# Side-chain changes at an antibody interface with fungal Rpb6

Long, charged side chains lie beside nonpolar ones on this surface of fungal Rpb6, an RNA polymerase subunit. A binder has to cover greasy patches spread over helix, strand and loop without stranding the polar groups among them.

Target sequence: MGAGREKFDKPNEVRVTTPYLTKYERARILGTRALQISMNAPILVPLEGETDPLEIAIKELSQRKIPLIIRRYLPDGSFEDWSVSELKTD

Starting antibody Fv: VH: QVQLEQSGAEVKKPGSSVKVSCKASGPPSPPSSFSWVRQAPGQGLEWMGRIDPEDGETNYAQKFQGRVTFTADKSTATSYMELRSLKSEDTAVYYCARPSDYSSSSDKPVWGLGTTVTVSS VL: DIVMTQSPLSLPVIPGEPASISCRSSQSVQDPHIILRLDWYLQKPGQSPQLLIYLASDRASGVPDRFSGSGSGTDFTLTISRVEAEDVGVYYCLQYQGNLRWTFGGGTKLEIK

This is the structural model for those sequences.
Amino acid sequence: MGAGREKFDKPNEVRVTTPYLTKYERARILGTRALQISMNAPILVPLEGETDPLEIAIKELSQRKIPLIIRRYLPDGSFEDWSVSELKTD
Amino acid sequence: QVQLEQSGAEVKKPGSSVKVSCKASGPPSPPSSFSWVRQAPGQGLEWMGRIDPEDGETNYAQKFQGRVTFTADKSTATSYMELRSLKSEDTAVYYCARPSDYSSSSDKPVWGLGTTVTVSS
Amino acid sequence: DIVMTQSPLSLPVIPGEPASISCRSSQSVQDPHIILRLDWYLQKPGQSPQLLIYLASDRASGVPDRFSGSGSGTDFTLTISRVEAEDVGVYYCLQYQGNLRWTFGGGTKLEIK
Repeated sequence: MGAGREKFDKPNEVRVTTPYLTKYERARILGTRALQISMNAPILVPLEGETDPLEIAIKELSQRKIPLIIRRYLPDGSFEDWSVSELKTD
Repeated sequence: QVQLEQSGAEVKKPGSSVKVSCKASGPPSPPSSFSWVRQAPGQGLEWMGRIDPEDGETNYAQKFQGRVTFTADKSTATSYMELRSLKSEDTAVYYCARPSDYSSSSDKPVWGLGTTVTVSS
Repeated sequence: DIVMTQSPLSLPVIPGEPASISCRSSQSVQDPHIILRLDWYLQKPGQSPQLLIYLASDRASGVPDRFSGSGSGTDFTLTISRVEAEDVGVYYCLQYQGNLRWTFGGGTKLEIK
């Protein structure tokens, strides 16, 4: 390891944060995905009449089909990367 | 380190099917998805789709929807790709790959060596 | 569908000189805590693709430091600070949308001039 700043250029190997999608992350993810859908991104779930991008994103989240990664920074400057699809929702 | 072992080269006639296998071997690791990618001679890489061996869930690229079927046997850590109604333009090297989600310490992508499928009359 | 536009298609270089390859994604992400997974691969002649750069900028294990990746949003660049003879091959960018879909760029063939 070189300089201290340079130690954190890769995600942490062992993850210690919650395996649950937080409510702030949920809002982030849904907003980002709805924007992508409104800009004609491929929809990854079957639709049953839904046309609103946010409704579609909510359906995708419920089926674990949101194709995004969340980066969580820890107090020491290190970070963890979590696929949205691996996070638990309640 | 995990390795992906693919079945041997195939020569097929138009209209037939081919089934290529891909077995994950090496140190024990959690099960992960298999992606299938092909490369025609002199052409770029083309993603065909993927399968999750834990639940059998698949996603197929639109171009291959209806012609390709992925299966997996989690007890043998093996995925199979079957491409039906072969045409000469299906002549290619077929790769399996294990993607990385970068969420674990041993998690980097692994590619098989490829399986050459030649479709000729 | 997501389109990955890669340029140039062919890149003849003189050994020791720098090289730069670009890739543009038709999709963007505007939240800095949401990571666009864009990887760079090298396929040497007769070999399987091998990972060079992941998450746009992170060098894979064992990859020389003359390789670097940069970019965000829709525009990404792979830079080789000093090209060596062993760097010959075809470079691909890959946008990986979770475990659900991969999209490759068209490839850039790097050649020694």

HC and LC mark the binder's heavy and light chains, each numbered sequentially, and residues without a chain label belong to the target. All structures and effects described here are computational predictions for the interface, not measurements. Each step is compared with the current lead, initially the starting design.

## The loops facing R28 and K65

Step 1 combines HC S103G with LC D31Y, and the predicted result is a large impairment of binding. HC S103 only grazes E13 and R15, whereas LC D31 forms a salt bridge with R28. The variant has no reliable pose. Losing the carboxylate is a plausible cause, but the two changes are not separated.

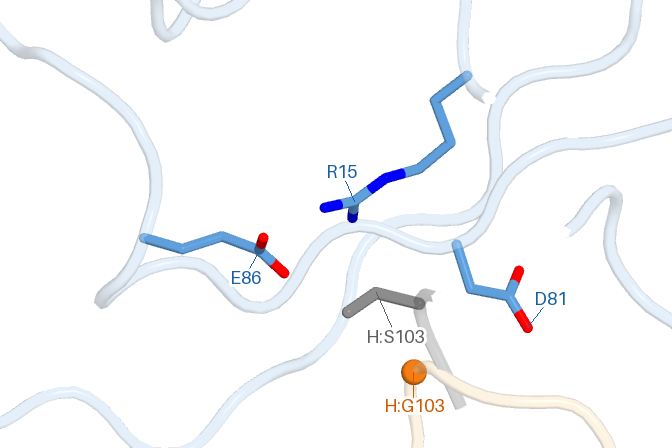
HC S103G near R15, D81 and E86, with the old side chain in gray, the new one in orange and target residues in blue. Here and below, any dashes link polar atoms that lie close in one sampled model; the discussion ignores those that don't recur across predictions.

In step 2, LC H33L is predicted to reduce affinity sharply. The histidine hydrogen-bonds to R28, lies against R28 and Y73, and pairs its backbone with that of R71. With leucine the model finds no dependable placement, so there are no new contacts to explain the loss.

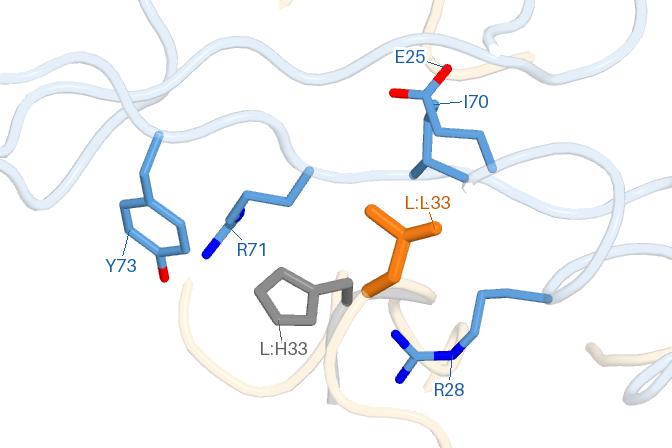
LC H33L among R28, I70, R71 and Y73.

The LC L100P variant of step 3 should bind far less tightly than the current lead. The leucine rests on L44 and K65, and no convincing pose survives its replacement. Proline restricts the backbone and lacks an amide hydrogen, which may distort CDR-L3.

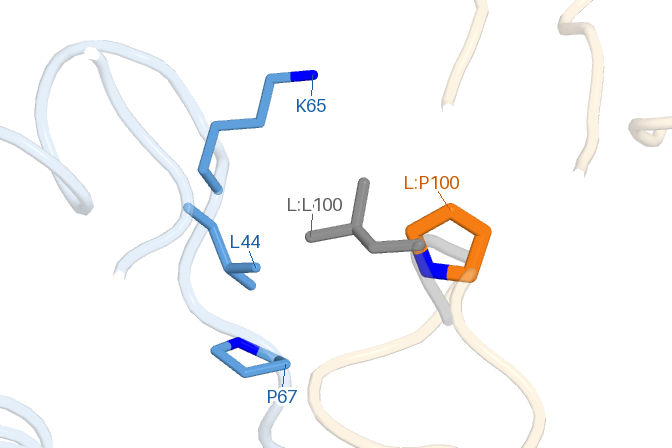
LC L100P, laid onto the earlier pose, beside L44, K65 and P67.

Step 4 tries HC Y102D, HC S104N and LC G98Y; modelled binding drops steeply. The original residues merely brush P11, E13 and P67, respectively, yet the variant cannot be placed with confidence. Tyrosine may overfill the space at the glycine, although any of the changes could be responsible.

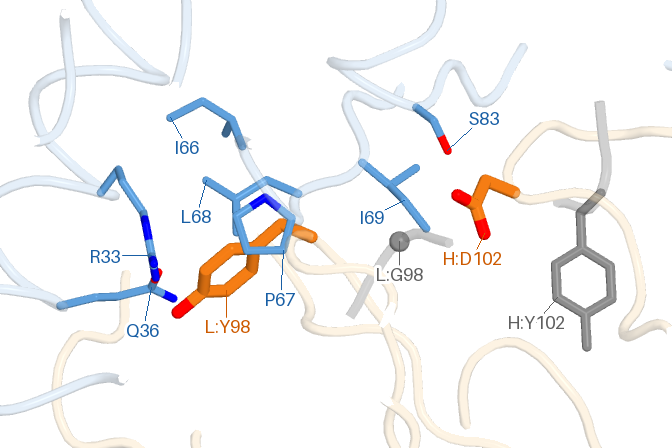
LC G98Y and HC Y102D, laid onto the earlier pose, with Q36, P67, L68 and I69.

## The helix face and the strand edge

With LC S28Q in step 5, the target is expected to find the binder a tighter partner. Both side chains only skim Q36, so local contacts do not explain the gain. The pose shifts: the LC H33 side chain bonds to the R71 backbone, LC L55 meets I69, and LC S57 meets P11. The salt bridge from HC E57 to K65 is lost, as is the packing of LC R37 on I69 and LC L100 on K65. This variant becomes the current lead.

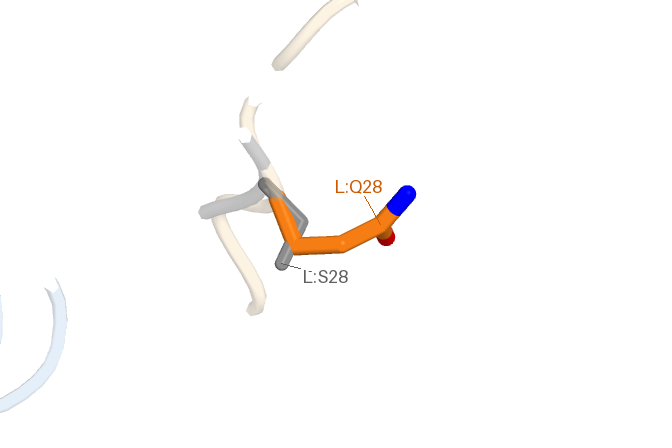
LC S28Q, with no target residue close enough to be drawn.

Step 6 introduces LC I34A, and a severe impairment is predicted. The isoleucine nestles against R28, I29, T32 and L68, where helix meets strand. Alanine gives no reliable pose, probably because a methyl group cannot fill this largely nonpolar space.

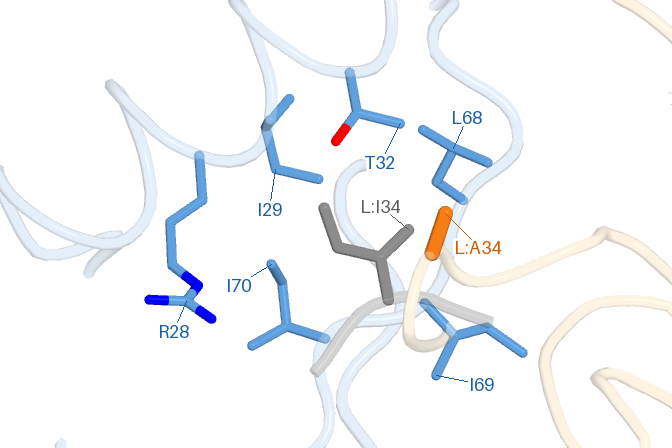
LC I34A, laid onto the earlier pose, with R28, I29, T32 and L68.

In step 7, LC V29E with LC Q97H is predicted to reduce affinity greatly. Before and after, LC position 29 lightly touches T32 and Q36, and LC position 97 lightly touches P42, L44 and P67. These unchanged contacts leave the loss unexplained.

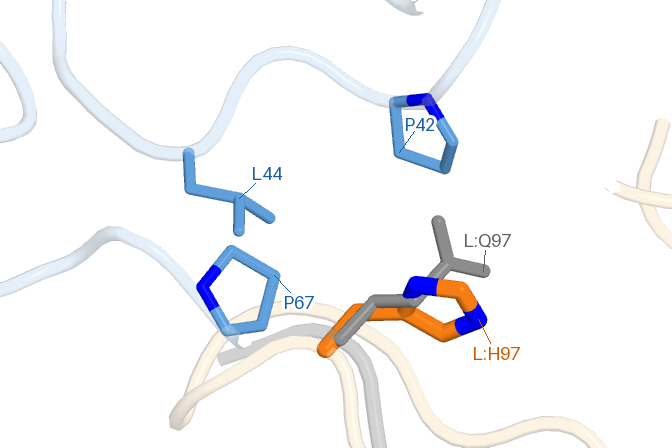
LC Q97H beside P42, L44 and P67.

The LC S57D variant of step 8 should bind less tightly. Aspartate keeps the P11 contact and gains a salt bridge with R71, but it also approaches the negatively charged D81. Elsewhere, LC Q28 gains a backbone hydrogen bond to Q36 and LC R59 loses its salt bridge with E13. The repulsion and the lost ion pair appear to outweigh the gains.

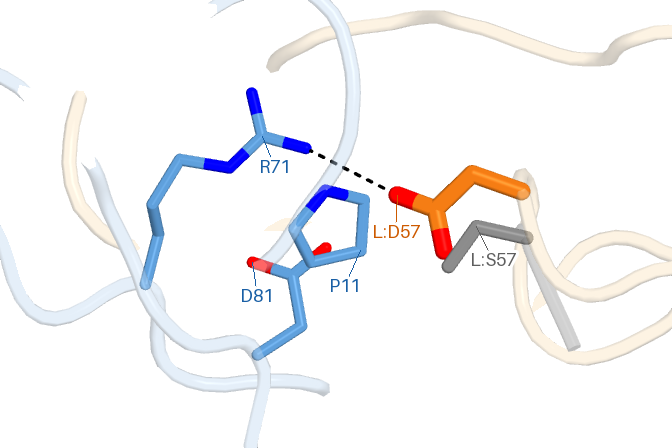
LC S57D with P11, R71 and D81.

## Around R28 and P67

Step 9 tries LC D31E, LC P32I and LC N99D; computed binding falls heavily, and no pose is trustworthy. LC P32 has only marginal contact with R28 and Y73, as does LC N99 with K65. Glutamate keeps the charge that pairs with R28, so its extra length or the loss of proline's rigidity may matter, but neither is tested alone.

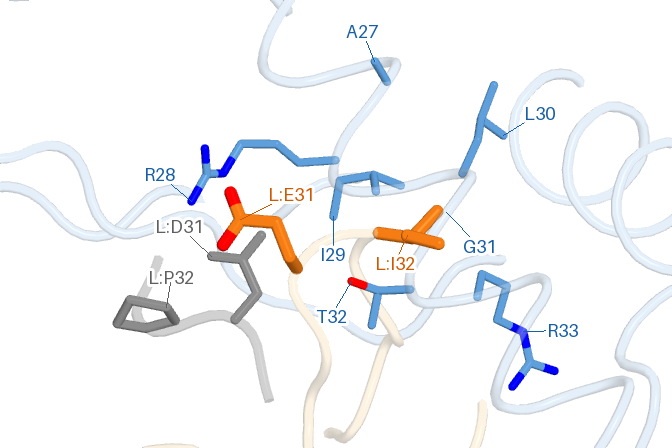
LC P32I and LC D31E, laid onto the earlier pose, near R28, I29 and T32.

If LC H33L, LC R37E and LC Q97L are built in together, as in step 10, the target should find a much looser partner. LC L33 keeps the backbone pairing with R71 and lies against E25, R28 and I70, but gives up Y73 and the side-chain hydrogen bond. LC E37 settles on I69, and LC L97 on P42 and P67. However, the pose shifts, parting LC I34 from R28, LC L55 from I69 and LC S57 from P11. New local packing seems to come at the expense of the wider fit.

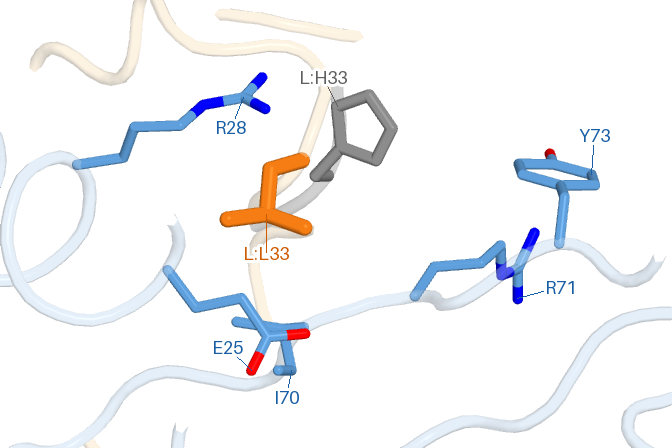
LC H33L with E25, R28, I70, R71 and Y73.

Step 11 pairs LC L36F with LC G98I, and the predicted effect is a major impairment. The leucine borders Q36 and the P67–I69 stretch, while the glycine borders L44 and P67. Both replacements add bulk and no credible pose results, which suggests crowding at one or both positions.

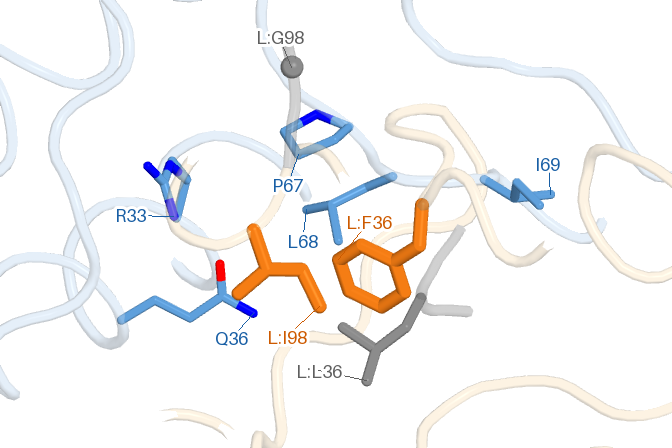
LC G98I and LC L36F, laid onto the earlier pose, with Q36, P67, L68 and I69.

In step 12, LC H33D with LC G98V is predicted to reduce affinity drastically. Aspartate might complement R28, but it removes the ring that lies on R28 and Y73, and the binder's placement becomes uncertain. Every variant replacing LC G98 has fared this way, though always with other changes present.

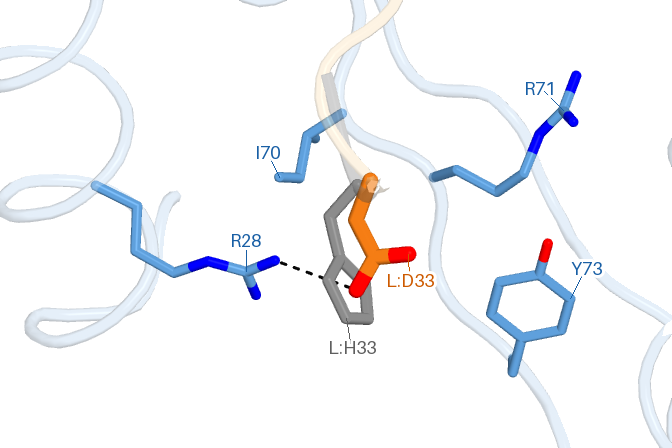
LC H33D with R28, I70, R71 and Y73.

The step 13 variant, carrying HC Y102K, LC H33N and LC Y96L, should bind more tightly. Asparagine gives up Y73 but hydrogen-bonds to R28, while keeping the R28 packing and the bonds to the R71 backbone. Neither HC K102 nor LC L96 holds a steady target contact. A shift in pose restores the salt bridge from HC E57 to K65, brings HC R50 near that same lysine, and pairs the LC D1 backbone with N40. LC L55, LC S57 and LC R59 lose their partners. The credit cannot be divided, and all three changes enter the current lead.

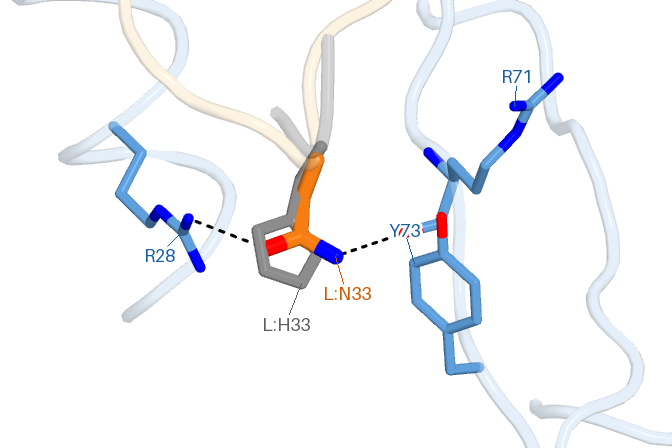
LC H33N with R28, R71 and Y73.

## The P42–L44 loop and the P11 edge

Step 14 tries LC Q97E with LC L100N; modelled binding rises. LC position 97 moves from P67 to P42. LC N100 leaves K65 but stays on L44, and it hydrogen-bonds to the I43 backbone, which a leucine side chain cannot do. The pose shifts again, recovering the contacts of LC L55 with I69 and LC S57 with P11, and adding a backbone hydrogen bond from LC G71 to R71. The HC interactions with K65 and the N40 pairing disappear. Both changes are carried forward.

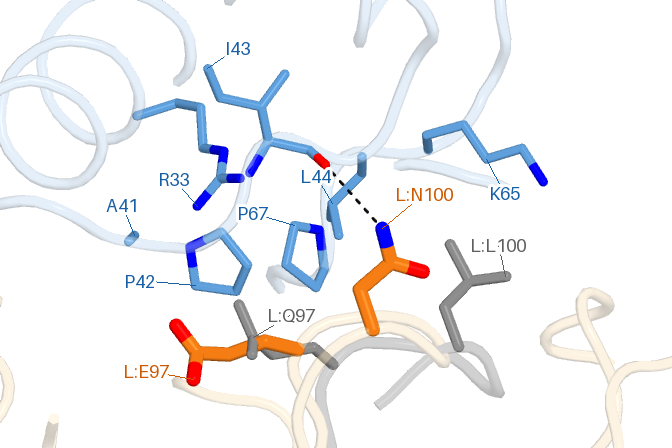
LC Q97E and LC L100N with P42, I43, L44 and P67.

With LC S57I in step 15, the target is expected to find a far looser partner. Isoleucine leaves P11 and only grazes D9, R71 and F79. The binder repositions, regaining HC interactions with K65 but losing those of LC L55 with I69 and LC G71 with R71. Taken with the aspartate result, this suggests that a small, neutral side chain suits the position.

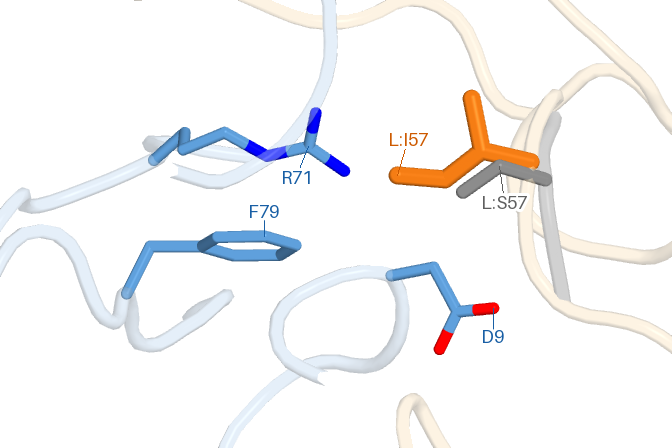
LC S57I near D9, R71 and F79, with the old binder laid onto the new pose.

Step 16 makes the changes LC E97F and LC R101L, and impairment is predicted. Phenylalanine trades P42 for P67, while leucine keeps the arginine's contact with P42. HC K102 gains a salt bridge with E86 and LC I2 reaches P42, but packing is lost between LC I35 and R71, LC L55 and I69, and LC N100 and L44. A greasier CDR-L3 apparently does not repay those losses.

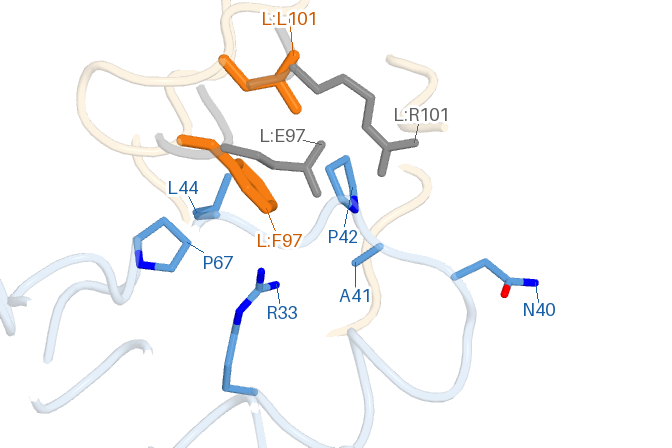
LC E97F and LC R101L with P42, L44 and P67.

## The R28 helix and the P67–Y73 stretch

In step 17, LC N33L with LC R37K is predicted to enhance affinity. Leucine sacrifices the side-chain hydrogen bonds but covers R28 and Y73 and retains the backbone pairing with R71. Where arginine only brushed P67 and I69, lysine lies along P67, L68 and I69 and hydrogen-bonds to S83. LC D31 also packs against R28, and LC S68 against K10. Both changes join the current lead. Leucine at LC position 33 fared badly in steps 2 and 10, so its value seems to depend on its surroundings, and the lysine may supply much of this gain.

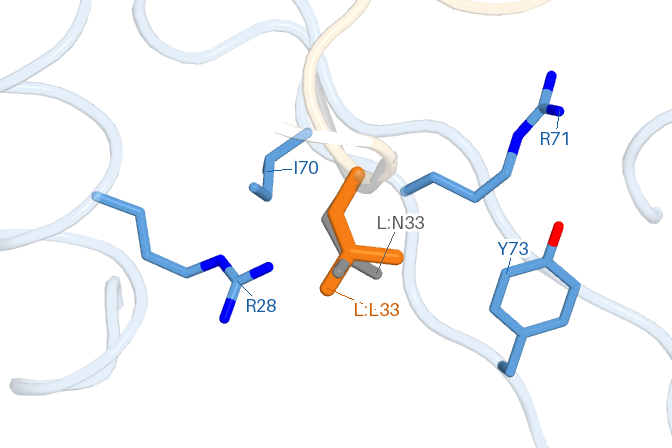
LC N33L with R28, I70, R71 and Y73.

The LC D31Q variant of step 18 should bind far less tightly. Glutamine still lies against R28 but cannot form the salt bridge, and LC L33 loses its R28 packing too. This isolated change suggests that the carboxylate holds the arginine in place for its neighbor.

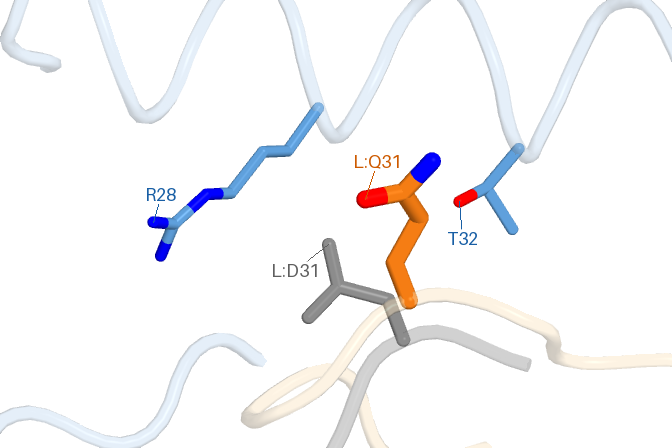
LC D31Q with R28 and T32.

## The interface as a whole

The best design is that of step 17, with a confidently modelled interface and much stronger predicted binding than the start. It carries HC Y102K and LC S28Q, H33L, R37K, Y96L, Q97E and L100N.

Final sequence: VH: QVQLEQSGAEVKKPGSSVKVSCKASGPPSPPSSFSWVRQAPGQGLEWMGRIDPEDGETNYAQKFQGRVTFTADKSTATSYMELRSLKSEDTAVYYCARPSDKSSSSDKPVWGLGTTVTVSS VL: DIVMTQSPLSLPVIPGEPASISCRSSQQVQDPLIILKLDWYLQKPGQSPQLLIYLASDRASGVPDRFSGSGSGTDFTLTISRVEAEDVGVYYCLQLEGNNRWTFGGGTKLEIK

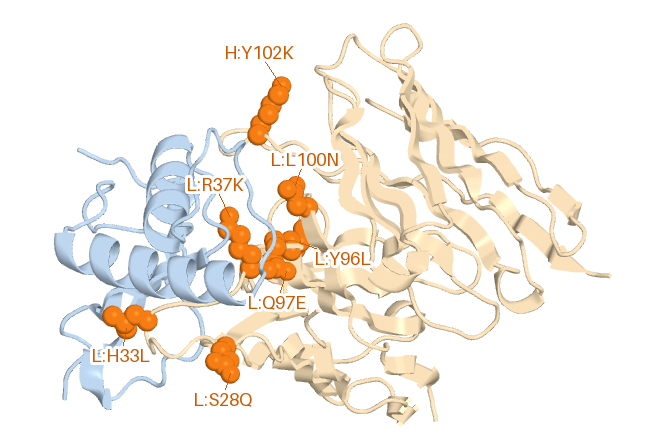
The final complex, with the target in pale blue, the binder in pale orange and side chains that differ from the start as orange spheres.

The predictions favor an interface carried by the light chain, chiefly CDR-L1. They call for aspartate at LC 31 to pair with R28, and a substantial nonpolar side chain at LC 34 against R28, I29, T32 and L68. LC 33 and LC 35 pair through their backbones with R71 and I69, and the best side chain at LC 33 depends on context. The favored combination also has lysine at LC 37 reaching S83, leucine at LC 55 on I69, serine at LC 57 on P11, and glutamate and asparagine at LC 97 and LC 100 along the P42–L44 loop.

The models disfavor neutralizing LC 31, shrinking LC 34, placing proline at LC 100, and putting an acidic or bulky residue at LC 57. Replacing the glycine at LC 98 looks risky, although it is never tested alone. A new salt bridge or nonpolar contact is not enough in these predictions when it costs the existing fit along the helix and strand.